The site on the SKP1-like protein of Dioscorea cayennensis subsp. rotundata posed a mixed chemical problem. Its helices presented nonpolar side chains among acidic and basic ones, while an adjoining loop offered backbone groups for hydrogen bonding. A binder covering such a surface must displace water from the nonpolar parts without stranding the polar groups beside them.

Target sequence: MEQARKVMIKIRSSDGMEYQVEEQTMVQQSAFVQELLKSPNARENGITIPNVNTNILAKVLNYCEKHAETADKVELESWDAKFIDVENHILYDLIMAAETFLISSLLDLCSRKFAELIKGLTADEIRNNFHIQNDFTPEEMESVRKENMWEF

Starting nanobody (VHH) sequence: QVQLVESGGGLVQAGGSLRLSCAASGSTSGIFAYGWYRQAPGKQRELVAVIVHRRVTEYADSVEGRSTISSDNAKNTVYLQLSSLKPEDTAVYYCNAFARSFGDDPEVYAYWGQGTQVTVSS

Predicted starting complex, target first:
């Protein structure tokens, strides 16, 4: 049985909001936090998470606490479905936060939701929902075009 | 700033197989998903397959069971294996990537390649 004593650590969003969270909860869920806590500086001064704002950090911490306290897989599946039922902007932020924190279960949840979203979108809707980029120079575009023609 | 270059297209007989490749270069560290789309003459570009974080996959119904998307993280390359090809699979196949930049204005970007022609003869 785990000791009743709680060890708390500080985690800060990229925009400066600070949370006190149970170390065991974060170490169980986040390989990133586990690795950073090998440093005395992180233990004493806390951890600032790059590119994760307060709203997203709060959601990630709520996820970690729920998953640390709940063993019932059916309950978690239902909770996760509600957790990831968010606007697309939030989903994209959660994907990046899950990768930053290295939380495998959250990454899988977000990734499944994103894949389902993309399956439901037309090419026109992709253009409307995302910034379209093409970094090829005119010379690179011509080289690619020639290579594709030769593959016929 | 990501460039995508498809290869592996060509002429193949019905029932045959092809492996398409898409090599990513440039600022690839922010890529979290790759997709393959196709566009037949006179039709809209449609999803074929998507892979998210190199492990979660989804397929269009028309190619499910006949296609496999995979990635090689070391080469920044995504593949689409097509088998049991039908004349209806004739199209230009496009790779795309979804990337999130880091910094003051983090957005999700979609990058597209130029495409590779797949022609399936009967």
């Amino acid at each position: 049985m785990e000791q009743a004593r709680k060890v708390m650590i500080k985690i800060r969003s990229s925009d400066g909001m600070e949370y006190q969270v149970e170390e065991q909860t974060m170490v169980q869920q986040s390989a990133f936090v586990q690795e950073l806590l090998k440093s005395p500086n992180a233990r004493e001064n806390g951890i600032t998470i790059p590119n994760v704002n307060t709203n997203i950090l709060a959601k990630v911490l709520n996820y970690c606490e729920k998953h640390a306290e709940t063993a019932d897989k059916v309950e978690l599946e239902s909770w996760d479905a509600k957790f990831i039922d968010v606007e697309n902007h939030i989903l994209y932020d959660l994907i990046m936060a899950a990768e930053t924190f290295l939380i495998s279960s959250l990454l899988d949840l977000c990734s499944r939701k994103f894949a389902e979203l993309i399956k439901g979108l037309t090419a026109d809707e992709i253009r409307n929902n995302f910034h379209i980029q093409n970094d090829f120079t005119p010379e690179e575009m011509e080289s690619v075009r020639k290579e594709n023609m030769w593959e016929f | 700033q990501v460039q995508l270059v498809e290869s592996g297209g060509g002429l193949v007989q019905a029932g045959g197989s092809l492996r398409l490749s898409c090599a990513a270069s440039g600022s690839t560290s922010g890529i979290f998903a790759y997709g393959w789309y196709r566009q037949a003459p006179g039709k809209q570009r449609e999803l074929v397959a998507v892979i998210v974080h190199r492990r979660v996959t989804e397929y269009a119904d028309s190619v499910e069971g006949r296609s496999t998307i995979s990635s090689d993280n070391a080469k920044n390359t995504v593949y689409l294996q097509l088998s049991s090809l039908k004349p209806e699979d004739t199209a230009v196949y496009y790779c795309n990537a979804f990337a999130r930049s880091f910094g003051d204005d983090p957005e999700v970007y979609a990058y597209w390649g130029q495409g590779t022609q797949v022609t399936v003869s009967s």

All structures and binding outcomes described here were predicted by computer, and none was measured. Each design was made by editing the current lead, initially the starting nanobody. Numbering is sequential along each chain, without an antibody scheme, and edits always refer to the binder.

## Design 1

In simulations of the complex, the Thr57Val + Tyr59Val variant bound about as favorably as the current lead. These CDR2 positions had made backbone hydrogen bonds to target Arg112 and Lys119, respectively. Val57 instead lay against target Ser111 and Ala115, and Val59 against Lys119. New packing may have offset the lost bonds. Neither edit was kept.

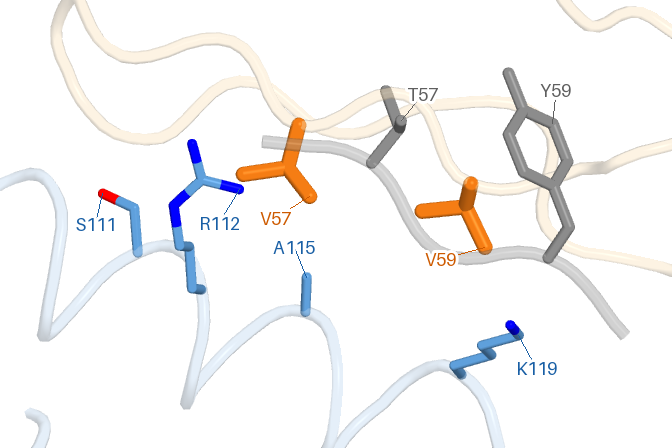
Thr57Val + Tyr59Val, with old side chains in gray, new ones in orange, and target Ser111, Arg112, Ala115 and Lys119 in blue. Each close-up shows one of several predicted models, with close polar atoms joined by dashes; the text follows the consensus of the predictions, so the two can differ.

## Design 2

Gly103Glu + Tyr109Ile had no appreciable effect on predicted binding. In CDR3, position 103 made no stable target contact before or after, and Ile109 preserved the tyrosine's packing against target His131 and Gln133, suggesting that an aromatic ring was dispensable there. The current lead was unchanged.

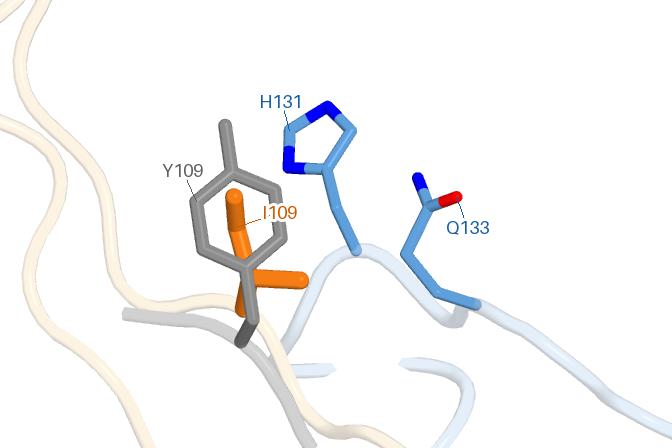
Tyr109Ile beside target His131 and Gln133.

## Design 3

The computed effect of Val52Asp + Tyr111Phe on binding was strongly negative. Val52 in CDR2 had rested on target Ser111, Phe114 and Ala115, and binder Tyr111 in CDR3 on target Gln133. The variant could not be placed reliably and was discarded. Burying a carboxylate against a largely nonpolar patch was a plausible cause, although the edits were not separated.

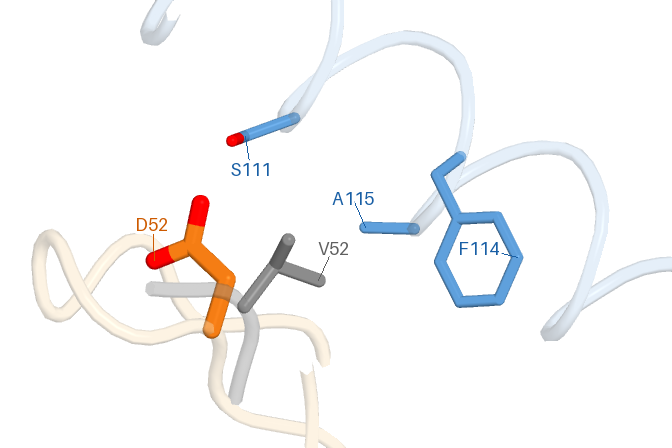
Val52Asp laid onto the earlier pose, with target Ser111, Phe114 and Ala115.

## Design 4

Versus the current lead, Phe98Val + Tyr109Asn was predicted to be the weaker binder. Phe98 in CDR3 had spanned a hydrophobic cluster of target Phe114, Ile118, Ile126 and Phe130, whereas the shorter valine reached neither isoleucine. Asn109 hydrogen-bonded to target Gln133 but left His131. Poorer filling of the cluster probably contributed, and the pair was dropped.

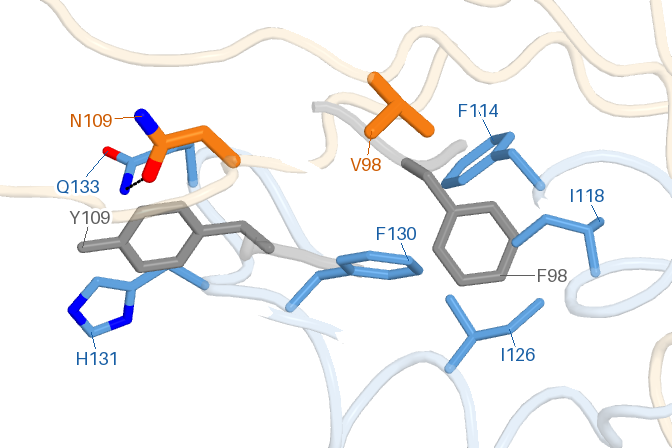
Phe98Val + Tyr109Asn with target Phe114, Ile118, Ile126, Phe130, His131 and Gln133.

## Design 5

With Gly30Arg, predicted binding stayed about level. This CDR1 position only grazed target Met96 as either residue, so the added charge found no partner. Binder Phe102 lost contact with target Asn51 and Met96 at no evident cost. The current lead stood.

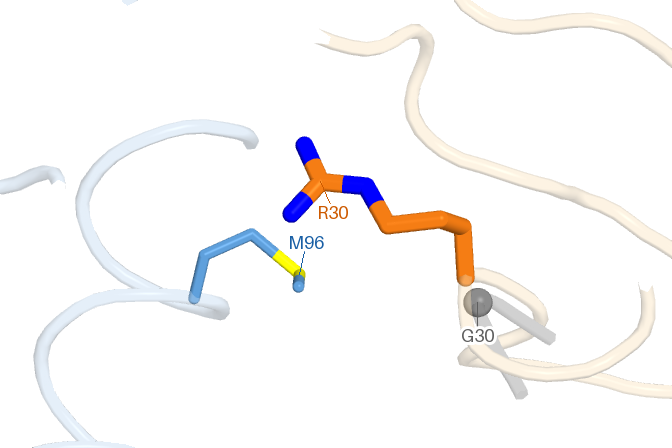
Gly30Arg near target Met96.

## Design 6

Swapping in His53Asn left the modelled binding much like that of the current lead. The CDR2 histidine had hydrogen-bonded to target Glu99, whereas asparagine bonded to target Ser111, and both touched Leu107. One polar contact apparently substituted for another. The edit was not retained.

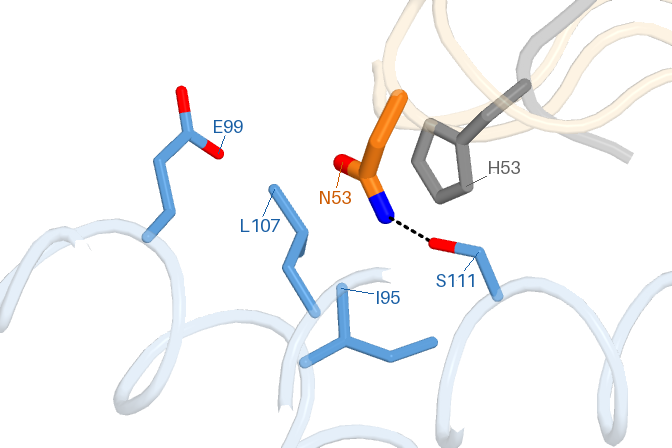
His53Asn with target Ile95, Glu99, Leu107 and Ser111.

## Design 7

In simulations, Ala33Glu + Gly103Arg bound far less favorably than the current lead. Position 33 in CDR1 remained against target Phe114, while position 103 still had no stable partner. The likelier liability was the glutamate, which would shed water beside an aromatic ring unable to compensate its charge, but the arginine could not be excluded. Both were discarded.

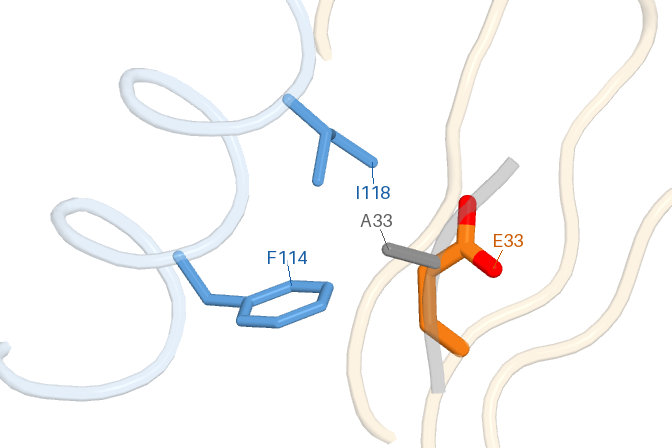
Ala33Glu beside target Phe114 and Ile118.

## Design 8

Arg100Leu + Gly103Tyr improved predicted binding. Arg100 in CDR3 had contacted target Tyr92 and Met96 and formed a salt bridge with Asp93; leucine instead settled against target Ile95 and Met96. Tyr103 brushed the same methionine, and binder Pro106 gained contact with target Asp93 and Met96. Nonpolar coverage of this helix may have outweighed the lost polar bonds, including those to target Arg112. Neither edit could be credited alone, and both entered the current lead.

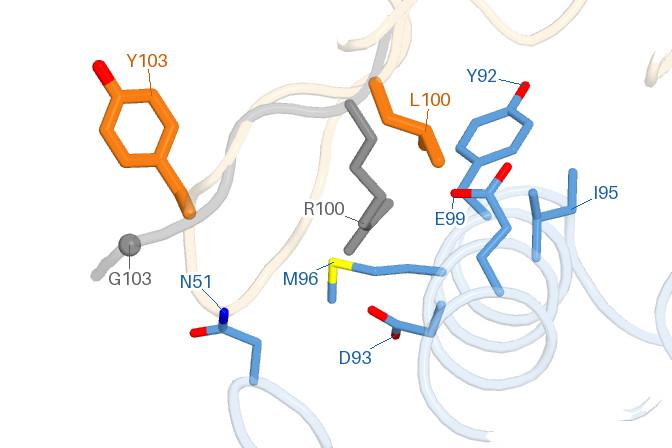
Arg100Leu + Gly103Tyr with target Asn51, Tyr92, Asp93, Ile95, Met96 and Glu99.

## Design 9

The predicted effect of Val52Phe + Glu107Asn on binding was sharply negative. Phe52 kept the valine's neighbors, but the pose shifted, separating binder Ala33 from target Phe114 and binder Val50 from target Ala115. In CDR3, Asn107 lost the glutamate's hydrogen bond to target His131. Crowding by the larger ring, the missing bond or both could have been responsible. The pair was dropped.

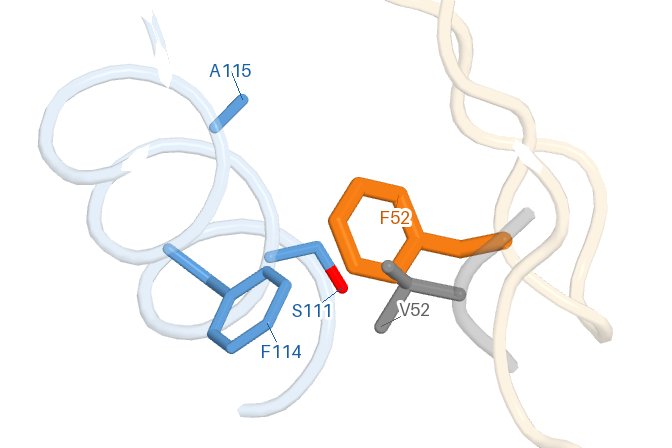
Val52Phe against target Ser111, Phe114 and Ala115.

## Design 10

Compared with the current lead, Gly30Arg + Ser101Ile was predicted to be the stronger binder. In a shifted pose, the previously unengaged position 30 lay against target Met96 and formed a salt bridge with Glu99. Ile101 in CDR3 had no stable contact, where serine had grazed target Met96. Binder Leu100, Tyr103 and Val108 gained packing on target Tyr92, Asn51 and Phe114, respectively. Because Gly30Arg alone had been neutral in design 5, the gain probably depended on Ile101 or the earlier CDR3 edits. Both edits were carried forward.

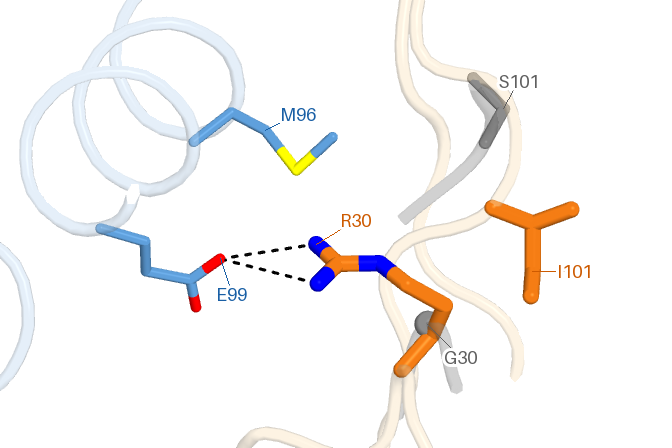
Gly30Arg + Ser101Ile with target Met96 and Glu99.

## Design 11

With Phe98Met + Pro106Lys, predicted binding went down. Methionine retained target Phe114 and Phe130 but lost Ile118 and Ile126. Lys106 in CDR3 touched target His131, abandoning the proline's contacts with Tyr92, Asp93 and Met96, and binder Arg30 lost its salt bridge. Both edits thinned the packing on the helices, so either could have mattered. Neither was kept.

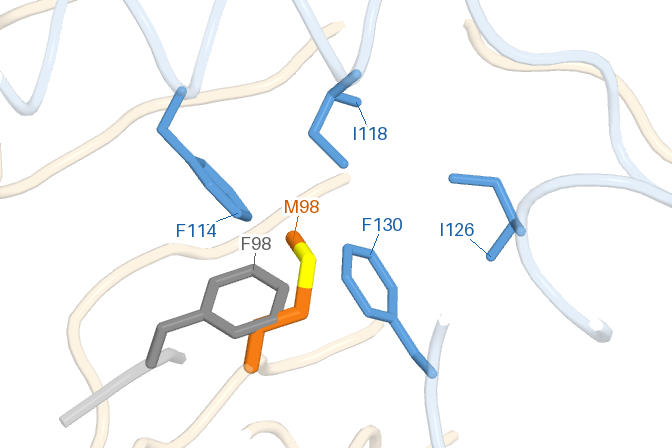
Phe98Met among target Phe114, Ile118, Ile126 and Phe130.

## Design 12

Introducing Arg30Gln gave a binder expected to match the current lead. Glutamine left target Met96 and Glu99, hydrogen-bonding instead to the backbone of target Asn148 and resting on Trp150. The salt bridge therefore appeared replaceable when other contacts formed. Arg30 stayed in the current lead.

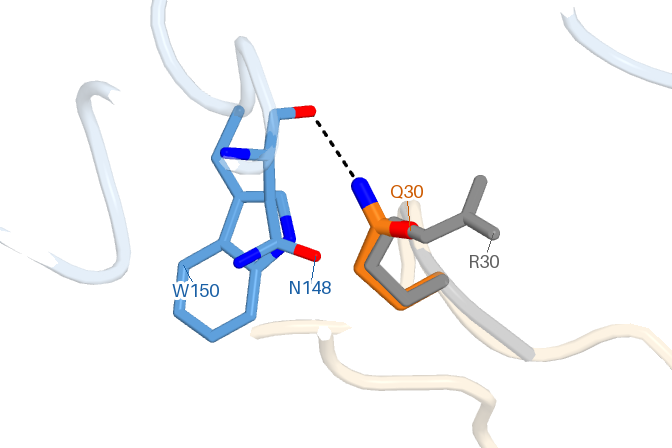
Arg30Gln with target Asn148 and Trp150, the old binder laid onto the new pose.

## Design 13

In the simulated complex, Arg55Gly + Tyr103Gly bound much less favorably than the current lead. Arg55 in CDR2 had formed a salt bridge with target Asp108, and Tyr103 had covered target Asn51 and Met96. Neither glycine held a contact, and the pose moved. Removing supports from two loops at once may explain the large loss. The variant was discarded.

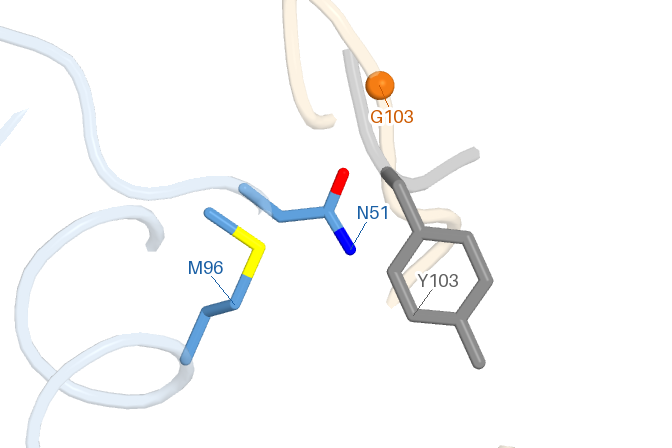
Tyr103Gly near target Asn51 and Met96.

## Design 14

Arg54Gly strengthened predicted binding and joined the current lead. Neither residue at this CDR2 position engaged the target consistently, so the contacts did not explain the gain. Glycine might have eased the loop's backbone geometry or removed an unfavorable charge.

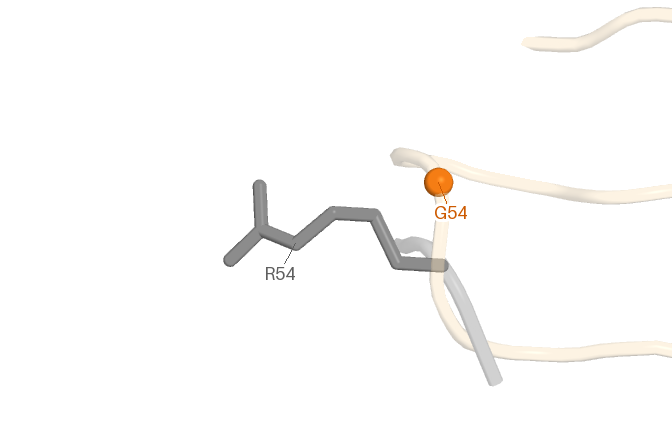
Arg54Gly, with no target residue close enough to be drawn.

## Design 15

The modelled effect of Val108Asn on binding was negative. Asparagine preserved this CDR3 position's backbone hydrogen bond with target His131 and its packing on Tyr92 and Phe130, but lost Phe114. This single edit suggested that the aromatic surroundings favored a nonpolar side chain over an amide, which is costly to dehydrate. Valine was retained.

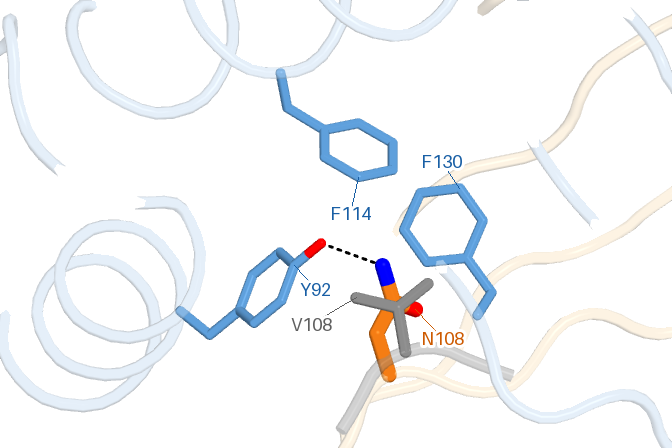
Val108Asn among target Tyr92, Phe114 and Phe130.

## Design 16

Against the current lead, Phe98Leu + Tyr103Gly was computed to be the weaker binder. Leucine reached target Phe114, Ile118 and Phe130 but fell short of Ile126, while Gly103 gave up the tyrosine's contacts with target Asn51, Met96 and Glu147. Reduced packing at either position could have accounted for the decline, and neither edit was adopted.

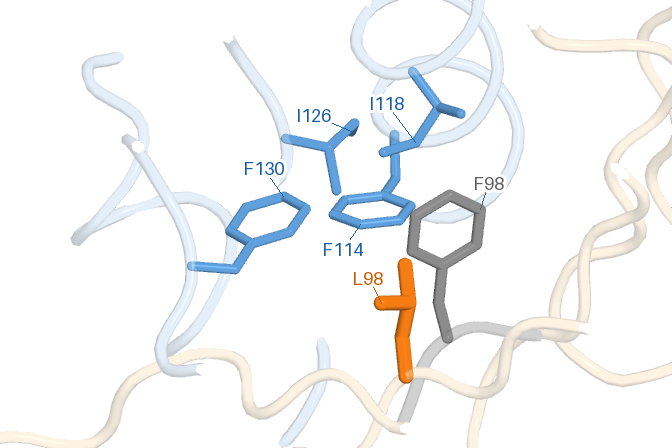
Phe98Leu among target Phe114, Ile118, Ile126 and Phe130.

## Design 17

With Val108Pro + Tyr109Phe, predicted binding held roughly steady. Pro108 kept the backbone bond with target His131, necessarily through its carbonyl, and the packing on Tyr92 and Phe130. Like asparagine, it lost target Phe114, which hinted that polarity had been the greater problem in design 15. Phe109 touched target His131 and Phe136 as tyrosine had. The current lead was unchanged.

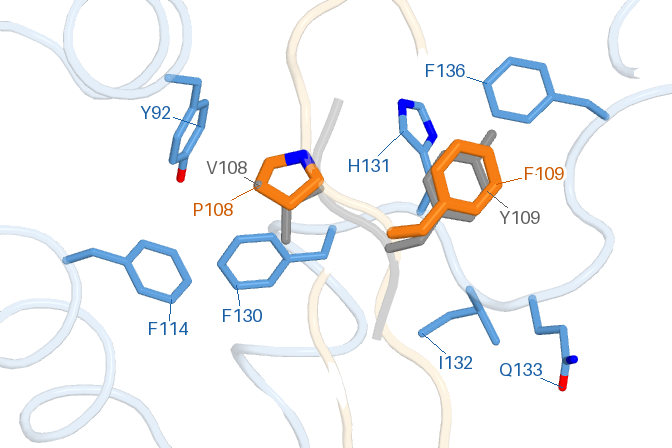
Val108Pro + Tyr109Phe with target Tyr92, Phe114, Phe130, His131, Ile132, Gln133 and Phe136.

## Design 18

Swapping in Tyr59Asp + Glu107Thr produced a far weaker predicted binder. Asp59 lost the backbone hydrogen bond to target Lys119 and scarcely reached that residue, despite their opposite charges. Thr107 still touched target His131 but no longer hydrogen-bonded to it. Since design 1 had tolerated losing the bond at position 59, the added charge there or the change at 107 seemed the likelier cause. Both edits were dropped.

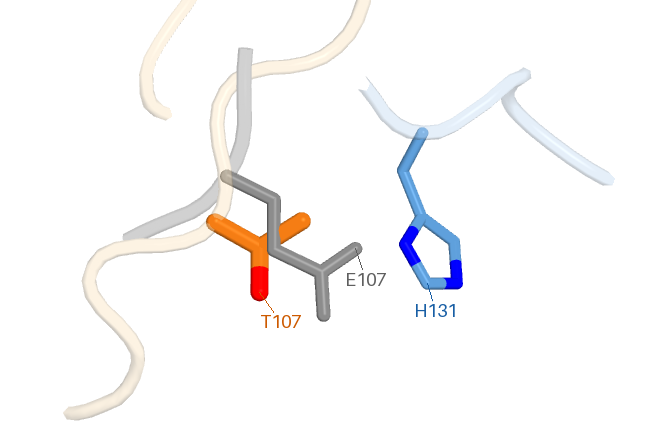
Glu107Thr beside target His131.

## The final design and the target's preferences

Design 14 was the best overall, with predicted binding far better than that of the starting nanobody. It carried Gly30Arg + Arg54Gly + Arg100Leu + Ser101Ile + Gly103Tyr.

Final sequence: QVQLVESGGGLVQAGGSLRLSCAASGSTSRIFAYGWYRQAPGKQRELVAVIVHGRVTEYADSVEGRSTISSDNAKNTVYLQLSSLKPEDTAVYYCNAFALIFYDDPEVYAYWGQGTQVTVSS

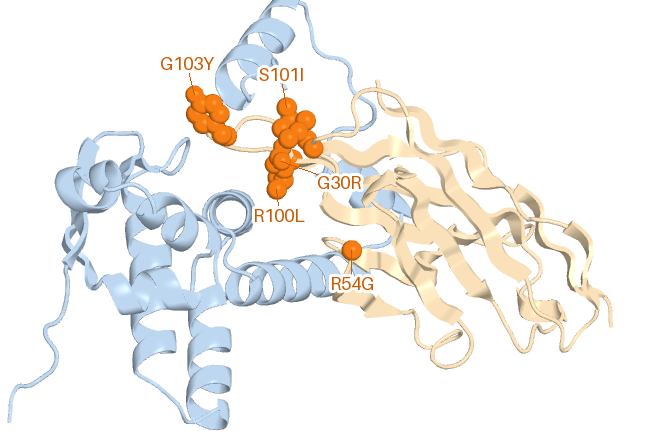
The whole final complex, with the target in pale blue, the binder in pale orange and side chains that differ from the start as orange spheres.

The predictions favored a closely fitted nonpolar center around target Phe114: small, uncharged binder residues at 33 and 52, phenylalanine at 98 reaching target Ile118, Ile126 and Phe130, and a compact nonpolar residue at 108. They also favored covering target Met96 with binder Leu100, Tyr103 and Pro106. At the rim, binder Arg55 paired with target Asp108, binder Glu58 and Asp61 with target Lys119, and binder Glu107 with target His131, while the CDR3 backbone bonded to target His131 and Gln133. Glycine was preferred to arginine at binder position 54, and positions 30, 53, 57 and 109 tolerated some variation.

The changes to avoid, on these predictions, were a polar residue at binder position 108, acidic residues at 33, 52 or 59, bulk at 52, smaller side chains at 98, and loss of Arg55, Tyr103, Pro106 or Glu107. Only the first was isolated by a single edit; the rest were inferred from pairs.